The starting design is a 79-residue helical minibinder against a RimJ/RimL family protein N-acetyltransferase from Tumebacillus. All structures and binding outcomes here come from computational prediction, not experiment.

Target sequence: MIRPLTPADAASYWELRLQMLQAHPEAFSDSYEEALQRPNPIEIFEKRFAPSPTSFTLGAFTDNDQLVGVVTIVREQSQKLAHKANLYAMYVAPAARAKGYAQDLIRAAVAKVQTDLPGVEQINLTVTASNTAARTLYTKLGFQTYGHEARAIRVGDTFYDDDHMVLKLPH

Starting binder: SPDAELYAGAPEPVREFGDELERSDDSPESSAALIKLLHRVEVAGPSLADAKLMLRLVRRKSKSPALRRAAQSAVNSWI

Computed backbone of the complex, before any changes:
């Protein structure tokens, strides 16, 4: 069950975002420790999940209405960049993995871009270079690597590289 | 200003922040006011390019550690 998140989903989203940041510090520039210190996080996401002409977050829900996966799309708004959107914050909870939620989220996000963001010609993302499963999934879904960023994120004394990928949309 | 052109297409909260940053004297009072504006920018959820631009402008125009930390934290929360 894939649908756009609404303000009513803000608390469930925040719980999942904290899980994501704690589990994958190498994949996100935000940190679990910084996120815990932010004031009024639920109020912020209530406002972000109000309808927007340029961005949306999709949720994957189980048959019991549990939010188990998310993905966010944000269109570039400057005129010279508005042919592009970015895919952020892709996550599926461990208990929900290997059930097709990640693939369904990405396919639904691409379809919603094509329906709701006319004029977008490509979707860009970054993924940890060592995350072979995610890179394989994105490649299967038509994303192509166009760049490699050495030392993109540092966690403790370890550096992690990012791959930069793009999906060109059919016209 | 040349910097105003860089974010002319950005959402209003990002443009407002950029304009106020340009007027800042980098005092504690100016930095505190800019930090309050970051909450409106945070709600707006700027694009990746706008977020990167905002961080670049803050780093270039301010030596305030508080403002620099707040801007980096706001951008981190969007991505």

The binder engages mainly through its second half. Glu42 and Val43, in its third helix, lie against target Ile44 and Lys47. Binder residues 47 to 49 reach target Glu76, Asn86 and Tyr88, while the last helix hydrogen-bonds to target Arg17, Arg38 and Arg48.

## Mutant 1: Leu48Phe+Ala49Asp

This pair is predicted to strengthen binding greatly. Both positions are in the binder's fourth helix. Leu48 touches target Asn86 and makes a backbone hydrogen bond to Tyr88, whereas Phe48 rests against target Val74 and Tyr88, plausible partners for an aromatic ring. Asp49 trades Ala49's backbone bond to target Glu76 for contact with Gln77.

The pose also shifts, bringing binder His39 to target Pro39, Val43 to target Asn40, and Asn76 to target Arg17. Neither replacement can be credited alone, and both go forward in the incumbent, the best design so far.

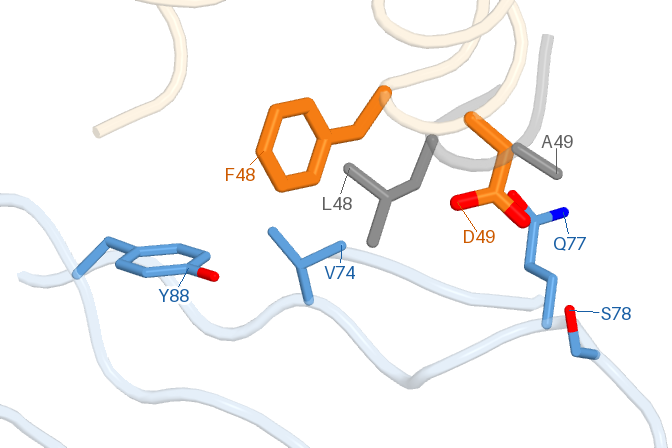
Leu48Phe+Ala49Asp near target Val74, Gln77 and Tyr88, with the old binder overlaid on the new pose (old side chains gray, new ones orange, target residues blue). Dashes in these pictures mark polar contacts in a single prediction; some don't hold up in repeat predictions, and the text doesn't count them.

## Mutant 2: Ile79Phe

Ile79Phe is expected to hurt badly. The binder's terminal isoleucine touches target Tyr88 and hydrogen-bonds through its backbone to Arg17. Phenylalanine keeps both interactions and also reaches target Ser29. The ring may fit awkwardly, but the contacts do not explain the loss.

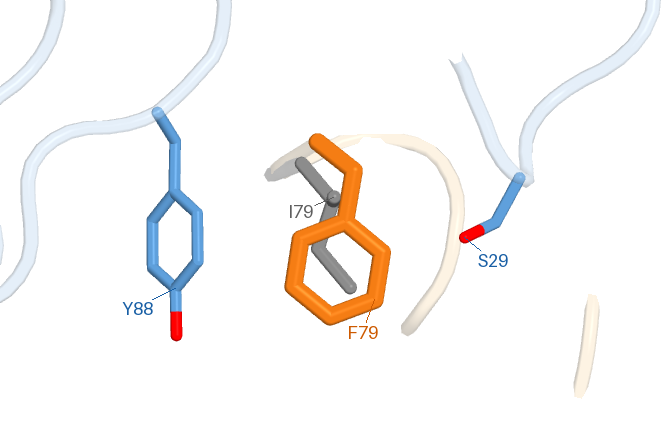
Ile79Phe beside target Ser29 and Tyr88.

## Mutant 3: Glu42Asp+Ala44Ile

Together these are predicted to destabilize the complex severely. In the incumbent, Glu42 leans on target Ile44 and Ala44 only grazes target Lys47. The mutant cannot be placed reliably, so its contacts are unknown. Aspartate has less reach and isoleucine adds branched bulk to the helix; either could be responsible.

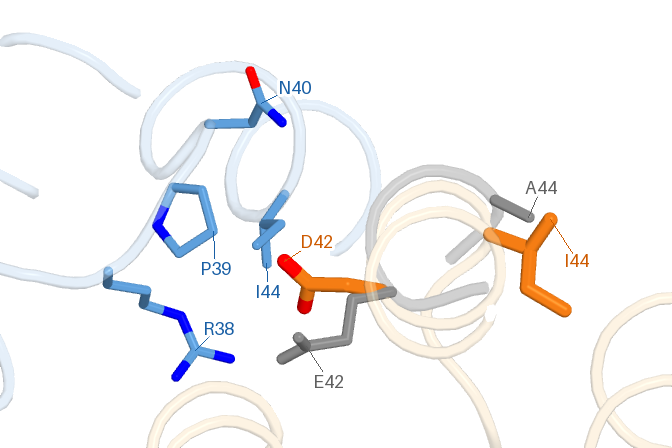
Glu42Asp+Ala44Ile overlaid on the earlier pose, near target Arg38, Pro39, Asn40 and Ile44.

## Mutant 4: Gly45Ser+Ser47Gly

Predicted binding is essentially unchanged. Binder Gly45 and Ser47 sit in a loop and just brush target Lys47 and Gln77, respectively. Neither new residue holds a consistent contact, although binder Val43 and Pro46 now meet Lys47. These loop positions seem peripheral, and the incumbent stays.

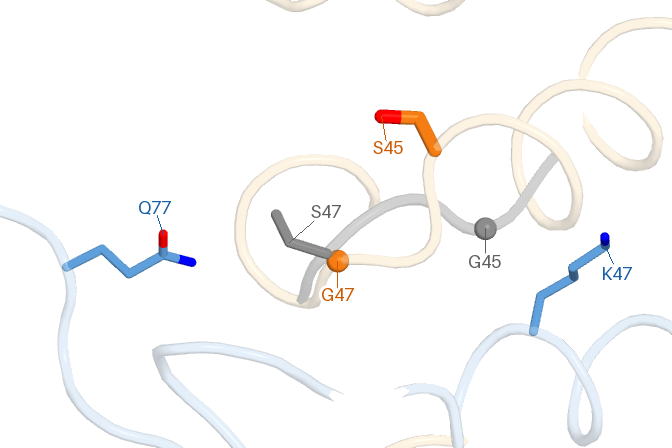
Gly45Ser+Ser47Gly near target Lys47 and Gln77.

## Mutant 5: Asn76Val

Valine here is predicted to weaken binding sharply. Asn76, in the binder's last helix, sits against target Asp30 and makes a backbone hydrogen bond to Arg17. With valine, no dependable pose emerges. A nonpolar side chain that branches next to the backbone may suit neither the helix nor these charged surroundings.

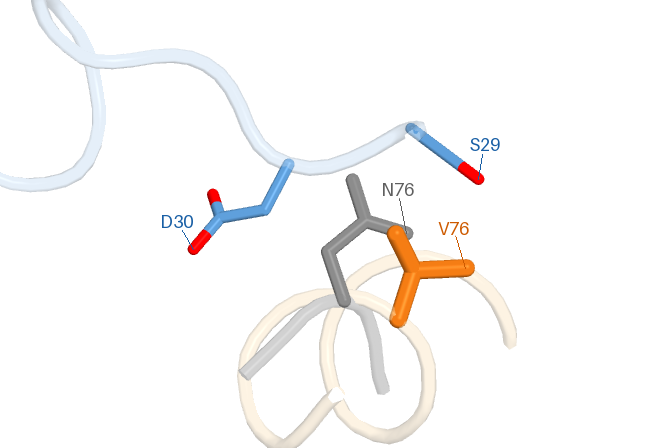
Asn76Val beside target Ser29 and Asp30.

## Mutant 6: Phe48Pro

A large destabilization of the complex is predicted for Phe48Pro. It removes the ring that lies against target Val74 and Tyr88, and the binder's placement becomes uncertain. Proline also lacks a backbone NH and restricts local geometry, so distortion could add to the lost packing.

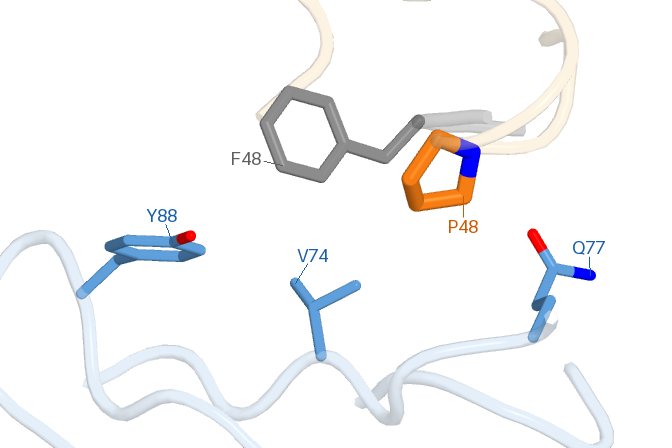
Phe48Pro overlaid on the earlier pose, near target Val74, Gln77 and Tyr88.

## Mutant 7: Val43Lys+Phe48Met

This combination is expected to hurt. Lys43 keeps valine's contacts with target Asn40 and Glu43, with no salt bridge evident. Met48 still reaches target Val74 and Tyr88, and binder Asp49 gains a hydrogen bond to the backbone of target Gln77. Flexible chains may pack less snugly than the originals, but their separate effects are unknown.

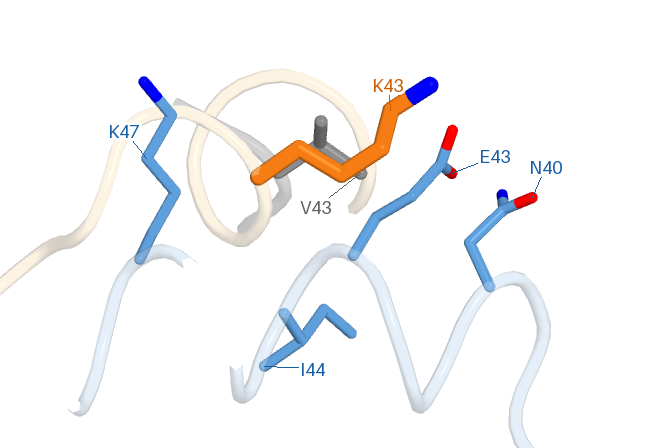
Val43Lys among target Asn40, Glu43, Ile44 and Lys47.

## Mutant 8: Glu42Asp+Phe48Tyr

These conservative replacements are predicted to weaken binding considerably. Asp42 still touches target Ile44, and Tyr48 still meets target Val74 and Tyr88, so the contacts offer no clear cause. Each may put a polar group too near nonpolar surface. Glu42Asp also appears in mutant 3, which makes it suspect without isolating it.

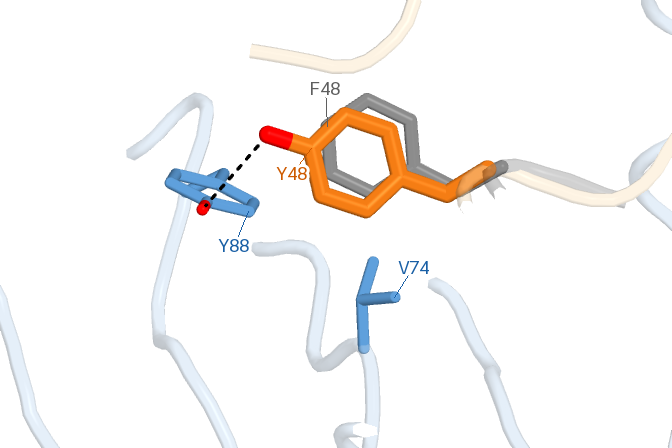
Phe48Tyr beside target Val74 and Tyr88.

## Mutant 9: Asn76Thr

The prediction for threonine is a much less stable complex. It preserves the backbone bond to target Arg17 and the contact with Asp30, and adds Ser29, so lost contacts are not the explanation. Threonine is polar but branches like valine, suggesting that shape or poor helix preference underlies both results.

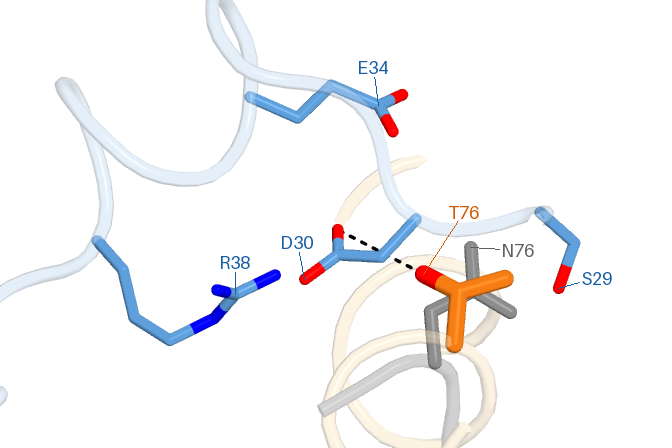
Asn76Thr near target Ser29, Asp30, Glu34 and Arg38.

## Mutant 10: Glu42Leu

Glu42Leu is expected to help. The partner remains target Ile44, but a hydrophobic, helix-friendly side chain now faces it in place of a charged one, probably a better match. Binder Ser77 also gains contact with target Arg38, and Ile79 with target Ser29. Leu42 joins Phe48 and Asp49 in the new incumbent.

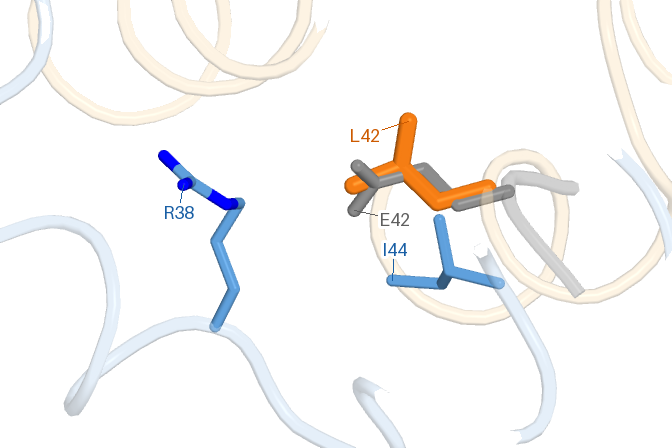
Glu42Leu beside target Arg38 and Ile44.

## Mutant 11: Ser73Lys+Ser77Glu

Replacing both serines is predicted to destabilize the complex drastically. In the binder's last helix, Ser73 hydrogen-bonds to target Arg38 through backbone and side chain. Ser77 bonds to target Arg17 through its backbone and to Arg48 in both ways. The mutant has no trustworthy pose. Lysine could repel the arginines, and even the oppositely charged glutamate may be too long, though neither is tested alone.

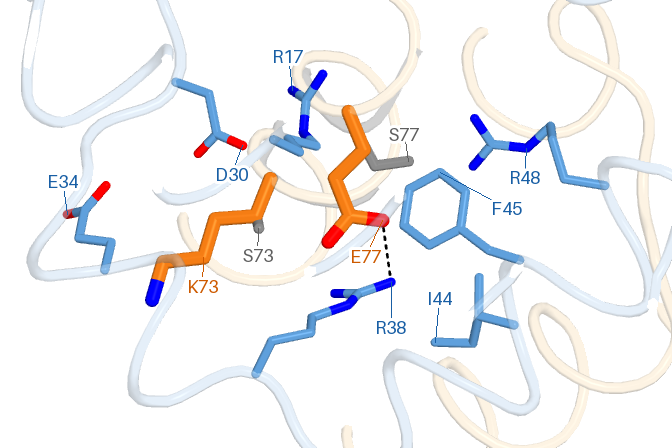
Ser73Lys+Ser77Glu amid target Arg17, Asp30, Arg38 and Arg48.

## Mutant 12: Leu42Phe

Compared with leucine, phenylalanine is predicted to weaken binding. It keeps target Ile44 and extends to Arg38, while binder Ser77 loses its contact with that arginine. The ring may crowd Arg38, suggesting that size matters here alongside hydrophobicity.

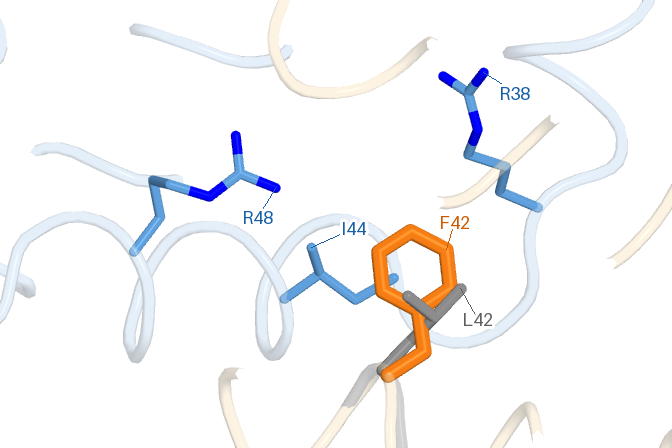
Leu42Phe near target Arg38, Ile44 and Arg48.

## Mutant 13: Glu29Ala

Glu29Ala is expected to make no real difference. Neither residue at this third-helix position contacts the target consistently, which fits a neutral result. Binder Ile79 loses its contact with target Ser29 at no apparent cost, and the incumbent stands.

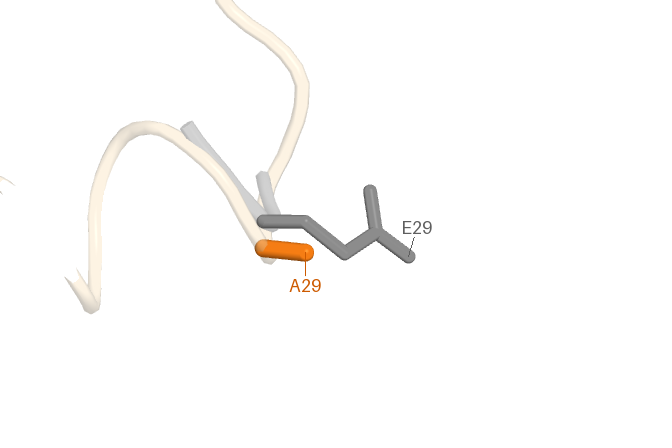
Glu29Ala, with no target residue close enough to draw.

## Mutant 14: Leu42Asn+Phe48Val

Binding is predicted to weaken greatly with this pair. Asparagine puts a polar amide where leucine meets target Ile44, and valine is probably too short to span target Val74 and Tyr88 as phenylalanine does. The resulting pose is unreliable, and the loss cannot be divided between the replacements.

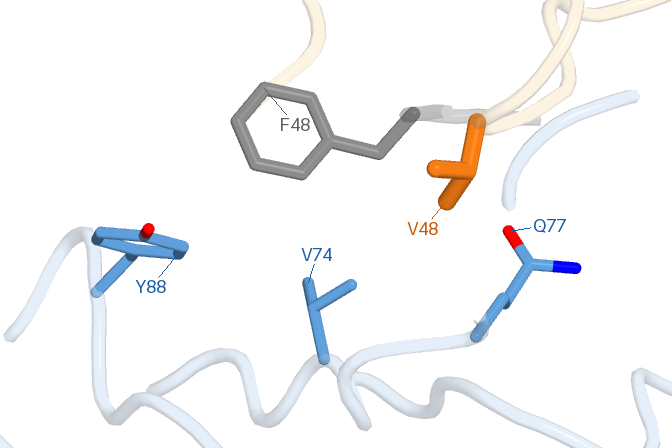
Phe48Val overlaid on the earlier pose, near target Val74, Gln77 and Tyr88.

## Mutant 15: Trp78Gln

Trp78Gln is expected to hurt a great deal. The tryptophan, in the binder's last helix, lies against target Arg48 and Val74, while glutamine offers only a hydrogen bond to Arg48. Binder Phe48 also leaves target Tyr88, and the backbone bonds from Ser73 to target Arg38 and from Ser77 to target Arg17 disappear. New hydrogen bonds from binder Asn76 to target Ser29 do not compensate. The broad indole ring seems to hold its neighbors in position.

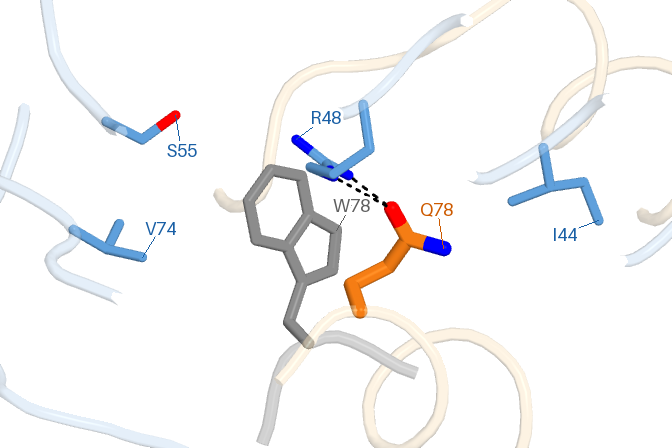
Trp78Gln among target Ile44, Arg48, Ser55 and Val74.

## What this target wants from a binder

The best design is mutant 10, carrying Glu42Leu+Leu48Phe+Ala49Asp. It has a confidently modelled interface and is predicted to bind far more strongly than the start.

Final binder: SPDAELYAGAPEPVREFGDELERSDDSPESSAALIKLLHRVLVAGPSFDDAKLMLRLVRRKSKSPALRRAAQSAVNSWI

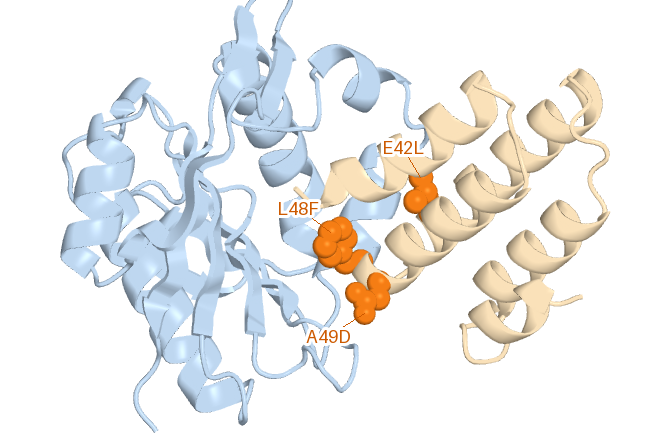
The final complex, with the target pale blue, the binder pale orange and side chains that differ from the start as orange spheres.

The predictions favor hydrophobic packing beside a close-fitting polar network. Binder position 42 prefers a medium aliphatic side chain against target Ile44. Phe48 covers target Val74 and Tyr88, Trp78 spans target Val74 and Arg48, and isoleucine does better than phenylalanine at binder position 79. Small serines at binder positions 73 and 77 engage the target's arginines, with Asn76 alongside. Asp49 is retained, but its own value is unproven and it lies near the like-charged target Glu76.

The predictions argue against valine or threonine at binder position 76, proline at 48, extra bulk at 42 or 79, loss of the ring at 78, and long charged residues replacing both serines. Binder positions 29, 45 and 47 tolerate the replacements tried, with no predicted gain.